# Mutating a nanobody against a bacterial lipoyl-binding domain

The starting design was a 119-residue nanobody, modelled against a bacterial lipoyl-binding domain-containing protein. All structures and binding effects here are model predictions, and experiments might show something different.

Target: MKETVNLPKLGDTSDEVLIIEWIRDAGDRVEEGDPLVLVETDKTEVEIESPHAGTITEVLAASDSEISTGDPLCVIESD

Starting nanobody: QVQLAETGGGLVQPGGARTLSCAASESIDEFNSMGWYRQAPGKPRELVAEINNDDETKYGDSLKGRFTISRDNAANTVNLQMNNLAPEDTALYYCNAIRQGPFVTLLYWGQGTQVTVSS

In silico complex, binder last:
């Protein structure tokens, strides 16, 4: 089953964030709660964690790019 | 907005001691953990110490038991006692705080305080 992980709304920050650094790559196995990517908001740094166990099949947002709330981050395929 | 302010940096002689203090704009009990990191020129930022709300501590591997982290709830600070300082401890020391939510971890950083160990 394929699940797209989207950038969640991060409280009362701006909707745009900067992708600082991916912690995972395509092909990596993750568990629920495992860190995926570090982003920077107008107020703080945020580590986005996987809501799913599975294998990352695609990374959809590049490091050093800006993305908005709801934009896709990666695809996870569960067993 | 969360603000972290470090104090206690400066010049110290080898073998000396120093206490760094981190004051938070919110109660330190509002964070899952707080800690100290350091970055020397040309080196990556490394963990020095962290302490959670249960007073459990973790220290970086390179510290040889010379550093102690503690929470002072009355002062609303997290303090780092550094003993037997050596030139390799020269670095910019950052306070950080962590707040955890569902599938996100928020990381707050101070501006850093310089500790310089020289004769």
């Amino acid at each position: 089953m394929k699940e797209t992980v989207n950038l969640p709304k991060l409280g009362d920050t701006s909707d745009e964030v900067l992708i600082i650094e991916w912690i995972r790559d395509a092909g990596d196995r993750v568990e629920e709660g495992d860190p995926l990517v570090l982003v920077e908001t107008d107020k703080t740094e945020v580590e986005i964690e996987s809501p799913h166990a599975g294998t990352i099949t695609e990374v959809l947002a590049a490091s050093d790019s800006e993305i908005s709330t709801g934009d896709p981050l990666c695809v996870i395929e569960s067993d | 907005q969360v603000q972290l302010a470090e104090t206690g940096g400066g010049l110290v002689q080898p073998g000396g001691a120093r206490t760094l203090s981190c004051a938070a704009s919110e109660s330190i009990d509002e964070f899952n953990s707080m800690g100290w990191y350091r970055q020397a020129p040309g080196k990556p930022r490394e963990l020095v110490a962290e302490i959670n709300n249960d007073d459990e501590t973790k220290y970086g591997d390179s510290l040889k038991g010379r550093f102690t982290i503690s929470r002072d709830n009355a002062a609303n600070t997290v303090n780092l006692q550094m003993n037997n300082l050596a030139p390799e401890d020269t670095a910019l020391y950052y306070c950080n705080a962590i707040r955890q939510g569902p599938f996100v971890t928020l990381l707050y950083w101070g501006q850093g305080t310089q500790v310089t160990v020289s004769s």

Residues are numbered sequentially along each chain, not by an antibody scheme. The nanobody laid its CDR3 loop alongside a target strand, with backbone hydrogen bonds pairing binder Phe103, Thr105 and Leu107 with target Glu49, Glu47 and Glu45, respectively. Between them, binder Val104 and Leu106 rested on target Val46. Just beyond the loop, the nanobody's framework residue Trp109 hydrogen-bonded to target Glu45.

Every mutation below was in the nanobody, and each mutant was built from the best design so far and compared with it.

## Phe103 to Tyr, Leu107 to Ile and Tyr108 to Leu

In CDR3, Phe103 lay against target Glu32, Glu49 and Pro51, Leu107 covered target Glu45 through Glu47, and Tyr108 leaned on target Thr44. Changing all three was computed to be highly unfavorable. The model could not place the mutant with confidence, so no single mutation could be blamed.

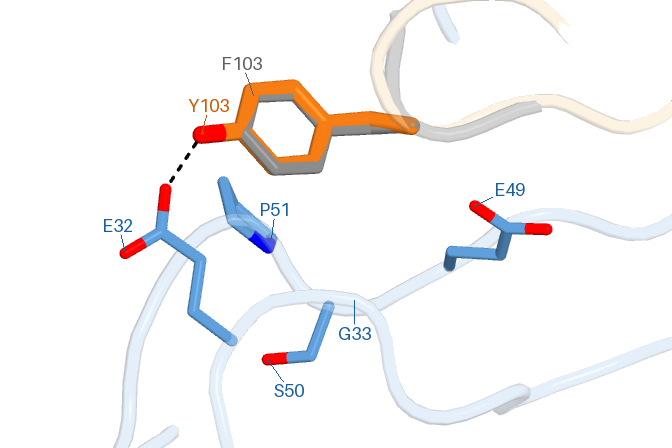
Phe103 to Tyr near target Glu32, Glu49 and Pro51, with the old side chain gray, the new one orange and target residues blue. Dashes in these pictures mark polar contacts in a single prediction; some don't hold up in repeat predictions, and the text doesn't count them.

## Val104 to Ser

Val104 made a nonpolar contact with target Val46. With serine there, the nanobody was far less likely to bind, by the model, and had no reliable pose. A hydroxyl may be poorly suited to this greasy patch, where it could lose water without finding a partner.

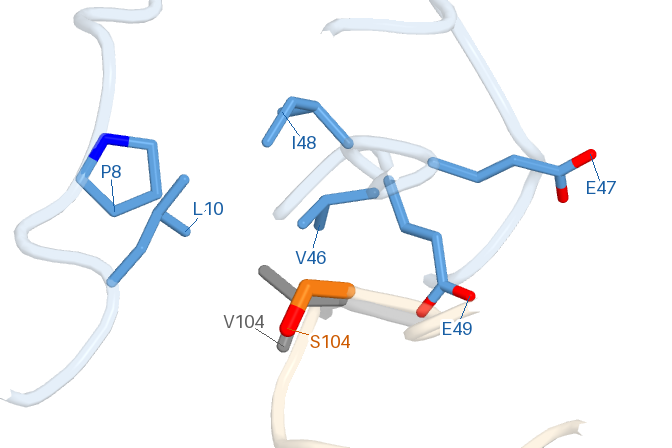
Val104 to Ser, with target Pro8, Leu10, Val46 and Ile48.

## Phe103 to Asp

The Phe103 ring sat between target Pro51 and the acidic Glu32 and Glu49. Aspartate was predicted to destabilize the complex severely. No dependable binding mode emerged, but a negative charge beside those glutamates would plausibly be repelled.

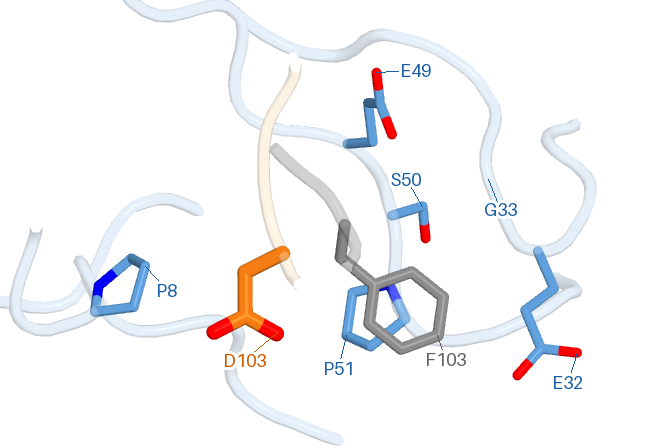
Phe103 to Asp, laid onto the earlier design's pose, near target Glu32, Glu49 and Pro51.

## Phe103 to Ser, Val104 to Tyr and Leu106 to Tyr

This mutant replaced the ring beside target Pro51 and both aliphatic side chains on target Val46. It was expected to be a weaker binder.

Tyr104 reached target Pro8, Leu10, Val46 and Ile48, while Tyr106 stayed on Val46 and hydrogen-bonded to the backbone of Leu10 and Gly11. However, Ser103 kept only its backbone bond to target Glu49, and binder Leu107 came off Val46. The lost packing may have outweighed the gains.

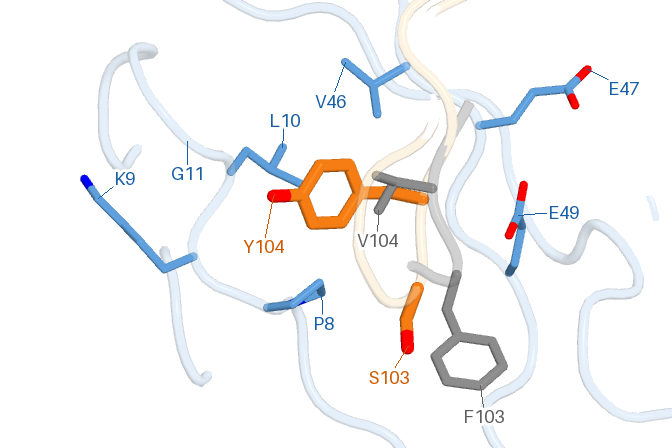
Val104 to Tyr and Phe103 to Ser, with target Pro8, Leu10, Val46 and Glu49.

## Leu106 to Phe

Leu106, in CDR3, touched only target Val46. Phenylalanine was predicted to stabilize the complex, and this mutant became the best design so far. The ring kept Val46 and also reached Leu10 in a target loop, probably burying more nonpolar surface by spanning the two.

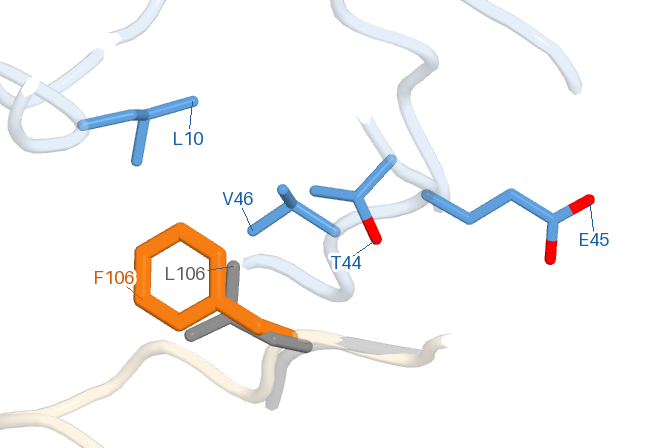
Leu106 to Phe, with target Leu10 and Val46.

## Asn52 to Asp, Phe103 to Tyr and Val104 to Ala

Asn52, in CDR2, had no lasting contact with the target. Phe103 now lay against target Glu32, Gly33 and Glu49 through Pro51, and Val104 against Val46. The combination was computed to be unfavorable.

Tyr103 added a hydrogen bond to target Glu32 but left Gly33, and Ala104 traded Val46 packing for a backbone hydrogen bond to Glu49. Asp52 stayed clear of the target. Extra negative charge might hurt against so acidic a protein, but the contacts did not settle the cause.

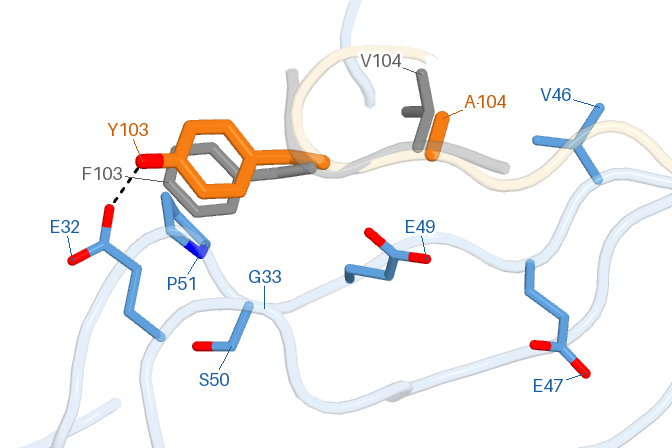
Phe103 to Tyr and Val104 to Ala, with target Glu32, Val46, Glu49 and Pro51.

## Asp54 to Gly

Asp54 was another CDR2 residue away from the interface. Glycine left predicted binding about the same and was not kept. It made no steady contact either, and removing this distant charge apparently mattered little.

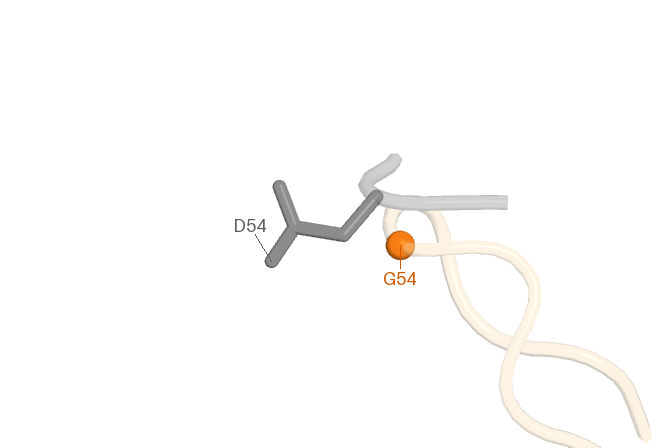
Asp54 to Gly, with no target residue close enough to draw.

## Phe106 to Met

Phe106 bridged target Leu10 and Val46. The methionine mutant was expected to be a much weaker binder. Methionine touched the same residues, so the contacts alone did not explain the drop. A flexible chain may fill this spot less well than a flat, rigid ring.

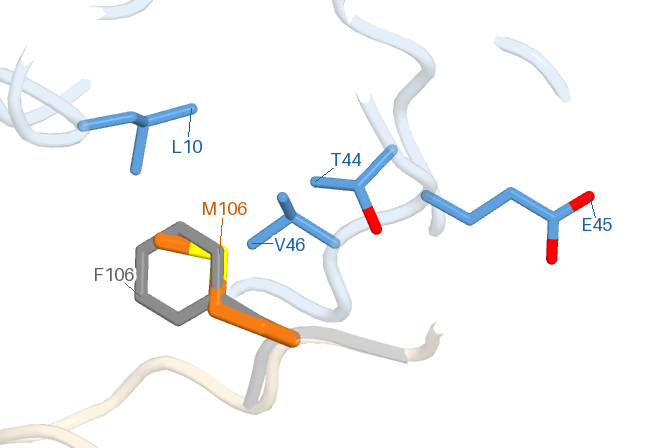
Phe106 to Met, with target Leu10 and Val46.

## Phe103 to Tyr, Val104 to Ala and Thr105 to Lys

Phe103 and Val104 still sat by target Pro51 and Val46, respectively. Thr105 paired with the backbone of target Glu47 and hydrogen-bonded to Glu49. Together, the mutations made the nanobody more likely to bind, by the model, and all three were carried forward alongside Phe106.

Tyr103 again bonded to target Glu32, and the Ala104 backbone to Glu49. Lys105 kept the strand pairing but lost threonine's bond to Glu49, which now had binder Gln100 as a partner. Binder Leu107 also gained packing on target Glu47.

The earlier mutant with Tyr103 and Ala104 had carried Asp52 and Thr105, so the difference lay in adding lysine, leaving out aspartate, or both. A positive charge could suit this acidic strand, although no salt bridge was seen.

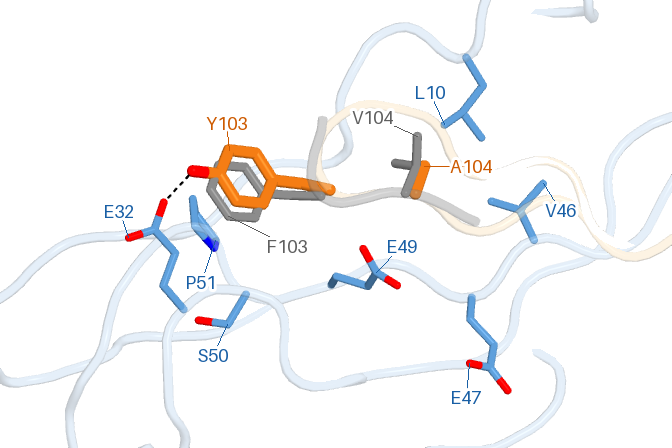
Phe103 to Tyr and Val104 to Ala, with target Glu32, Val46, Glu47, Glu49 and Pro51.

## Glu56 to Gly

Glu56, in CDR2, had no stable partner on the target. The mutation was computed to be roughly neutral and was set aside. Gly56 also stayed out of contact, again suggesting little benefit from trimming remote acidic residues.

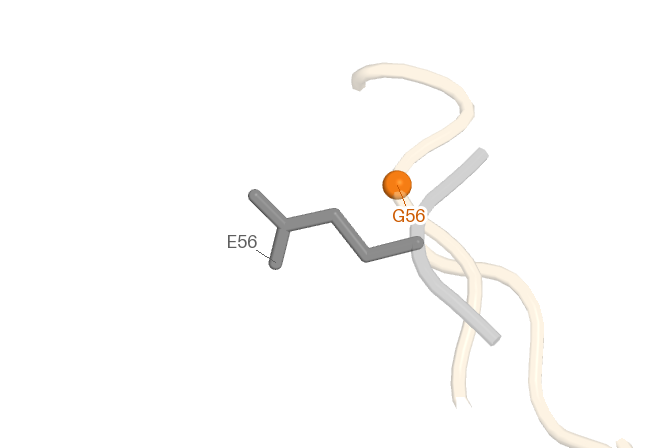
Glu56 to Gly, with no target residue within drawing range.

## Tyr108 to Lys

Tyr108, at the end of CDR3, rested on target Thr44. Lysine was predicted to destabilize the complex. It only grazed target Lys43 and Thr44, so it probably gave up useful packing while bringing like charges together.

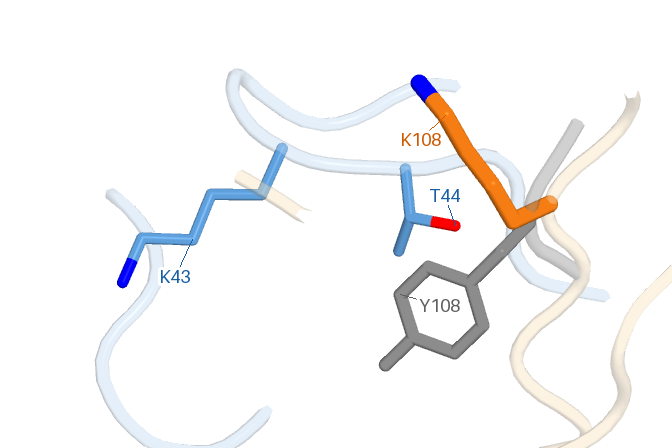
Tyr108 to Lys, with target Lys43 and Thr44.

## Gln100 to Asn, Gly101 to Lys and Phe106 to Tyr

In CDR3, Gln100 hydrogen-bonded to target Glu49, Gly101 just brushed that residue, and Phe106 covered target Leu10 and Val46. This mutant was expected to bind about as well as the best design so far, which stayed in place.

The shorter Asn100 lost its contact, Lys101 hardly reached Glu49, and Tyr106 lay on target Thr44 and Val46 instead of Leu10. Each change may have been tolerated, or gains and losses may have cancelled.

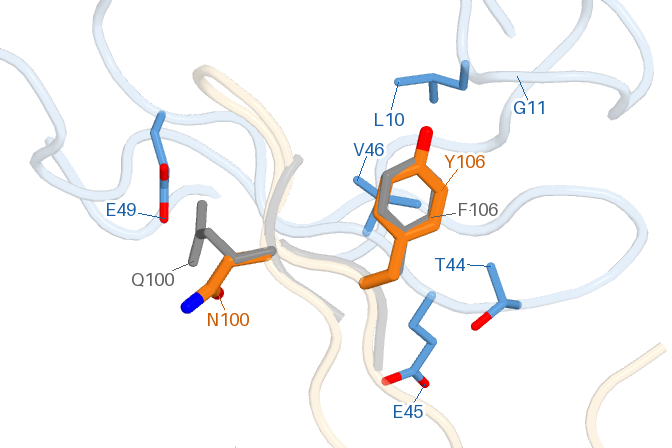
Phe106 to Tyr and Gln100 to Asn, with target Leu10, Thr44, Val46 and Glu49.

## Tyr103 to Arg, Lys105 to Arg and Leu107 to Arg

These positions all paired with the target strand. Tyr103 also bonded to target Glu32, and Leu107 lay over Glu45 and Glu47. By the model, the triple arginine mutant was less likely to bind.

The strand pairing survived, but Arg103 left Glu32 to rest on target Pro8 and Pro51. Arg107 lost leucine's packing and its backbone bond to target Thr44. No salt bridges appeared, suggesting that added charge could not make up for a poorer fit.

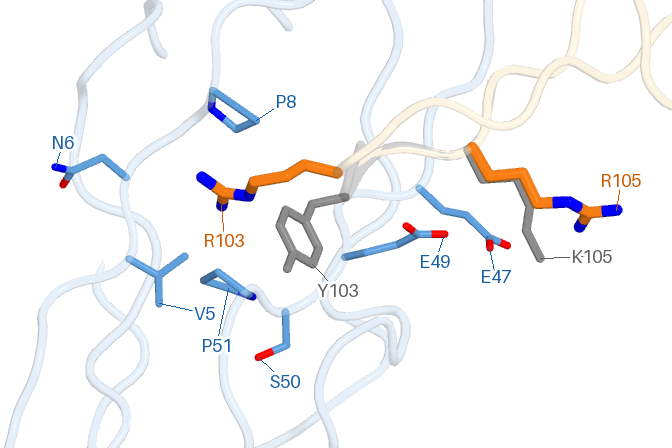
Tyr103 to Arg and Lys105 to Arg, with target Pro8, Glu47, Glu49 and Pro51.

## Tyr108 to Arg

The Tyr108 ring had target Thr44 as its packing partner. Replacing it with arginine was computed to be unfavorable. Arginine still lay on Thr44, so no lost contact accounted for this. As with lysine, a flexible, positive side chain may be a poor substitute for a ring near target Lys43.

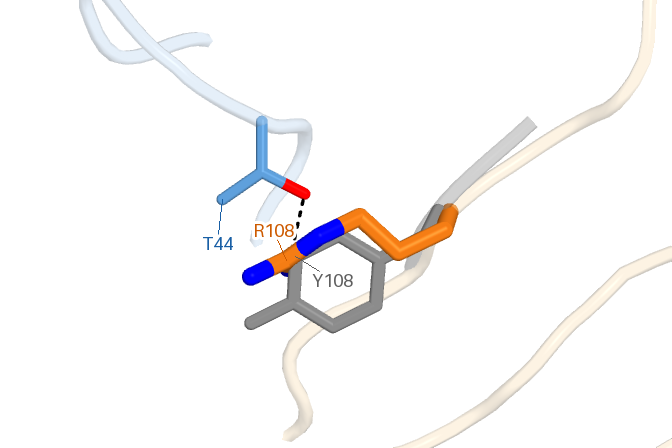
Tyr108 to Arg, with target Thr44.

## Phe106 to Leu

This mutation restored the starting residue where phenylalanine spanned target Leu10 and Val46. The result was expected to be a weaker binder. Leucine held only Val46, mirroring the earlier forward mutation and supporting the value of the broader ring.

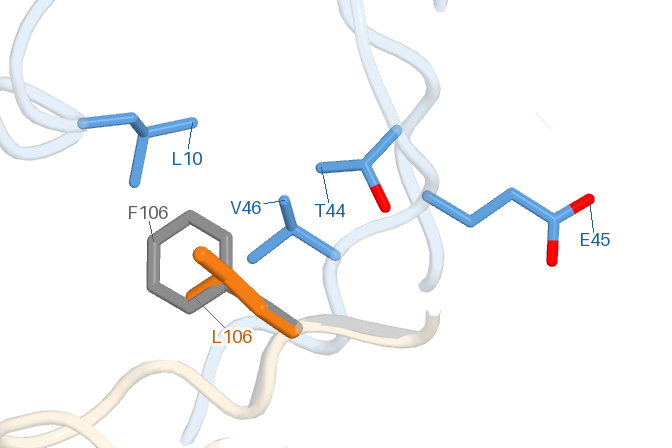
Phe106 to Leu, with target Leu10 and Val46.

## Tyr103 to Leu

Tyr103 hydrogen-bonded to target Glu32 and packed there and along Glu49 through Pro51. Leucine was predicted to leave the complex about equally stable and was not adopted. It retained just the Pro51 packing and the backbone bond to Glu49, so the ring and its hydroxyl seemed dispensable.

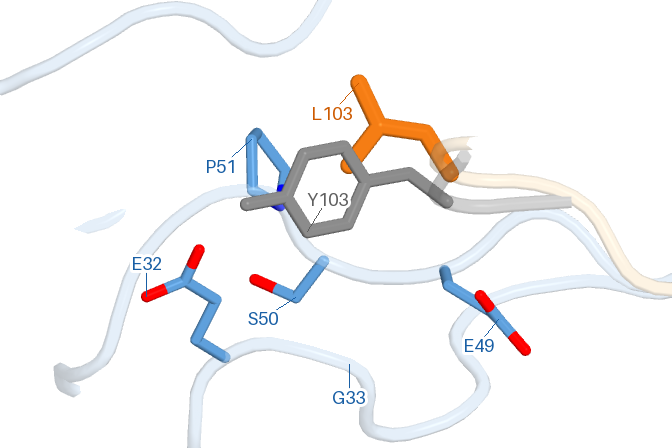
Tyr103 to Leu, with target Glu32, Glu49, Ser50 and Pro51.

## Gln100 to Pro, Leu107 to Glu and Tyr108 to Trp

Gln100 bonded to target Glu49, Leu107 covered Glu45 and Glu47, and Tyr108 sat on Thr44. These mutations were computed to be strongly unfavorable, and the model found no convincing pose. Glu107 could have been repelled by the target glutamates, though proline might also have distorted the loop or tryptophan crowded it.

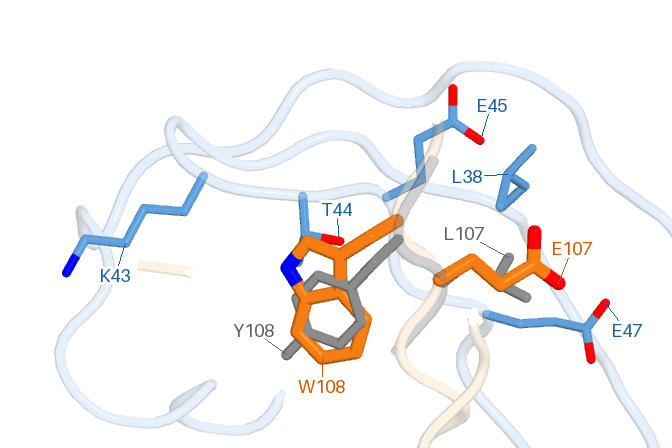
Leu107 to Glu and Tyr108 to Trp, with target Lys43, Thr44, Glu45 and Glu47.

## Ala104 to Leu

Ala104 contributed a backbone hydrogen bond to target Glu49. With leucine, the nanobody was about as likely to bind, by the model, so alanine stayed.

Leu104 gave up that bond and nestled among target Pro8, Leu10, Val46 and Ile48. Meanwhile, binder Tyr103 came off target Ser50, Phe106 off Leu10 and Leu107 off Glu47. Filling the patch apparently cost the neighbors about as much as it gained.

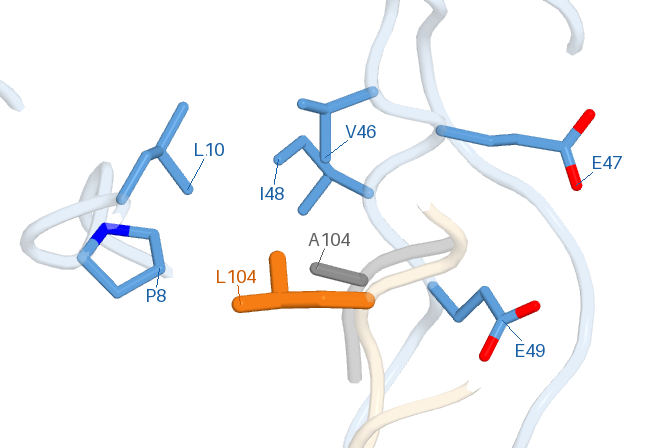
Ala104 to Leu, with target Pro8, Leu10, Val46 and Ile48.

## The overall best design

The best design carried Phe103 to Tyr, Val104 to Ala, Thr105 to Lys and Leu106 to Phe. It was expected to be a much stronger binder than the start, although its modelled interface was only moderately confident. Outside CDR3, binder Trp109 still bonded to target Glu45, and binder Gln1 rested on target Lys43.

Final nanobody: QVQLAETGGGLVQPGGARTLSCAASESIDEFNSMGWYRQAPGKPRELVAEINNDDETKYGDSLKGRFTISRDNAANTVNLQMNNLAPEDTALYYCNAIRQGPYAKFLYWGQGTQVTVSS

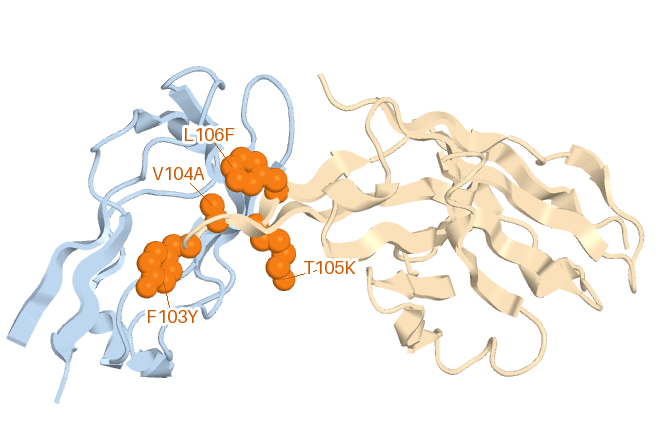
The final complex, with the target pale blue, the nanobody pale orange and side chains that differ from the start as orange spheres.

## What this target wants from a binder

The predictions favor a CDR3 that pairs with the target strand through binder positions 103, 105 and 107. The clearest side-chain preference was phenylalanine at 106, spanning target Leu10 and Val46, where leucine and methionine both did worse.

They also favor tyrosine or leucine at 103 against target Pro51, a nonpolar residue such as alanine or leucine at 104, and tyrosine at 108 on target Thr44. Lysine at 105 and leucine at 107 belonged to the best design, but neither position was tested alone.

The modelled results argue against aspartate at 103, serine at 104, lysine or arginine at 108, and lining the paired strand with arginines. Despite the target's acidity, predicted binding seemed to depend more on backbone pairing and well-fitted packing than on overall charge.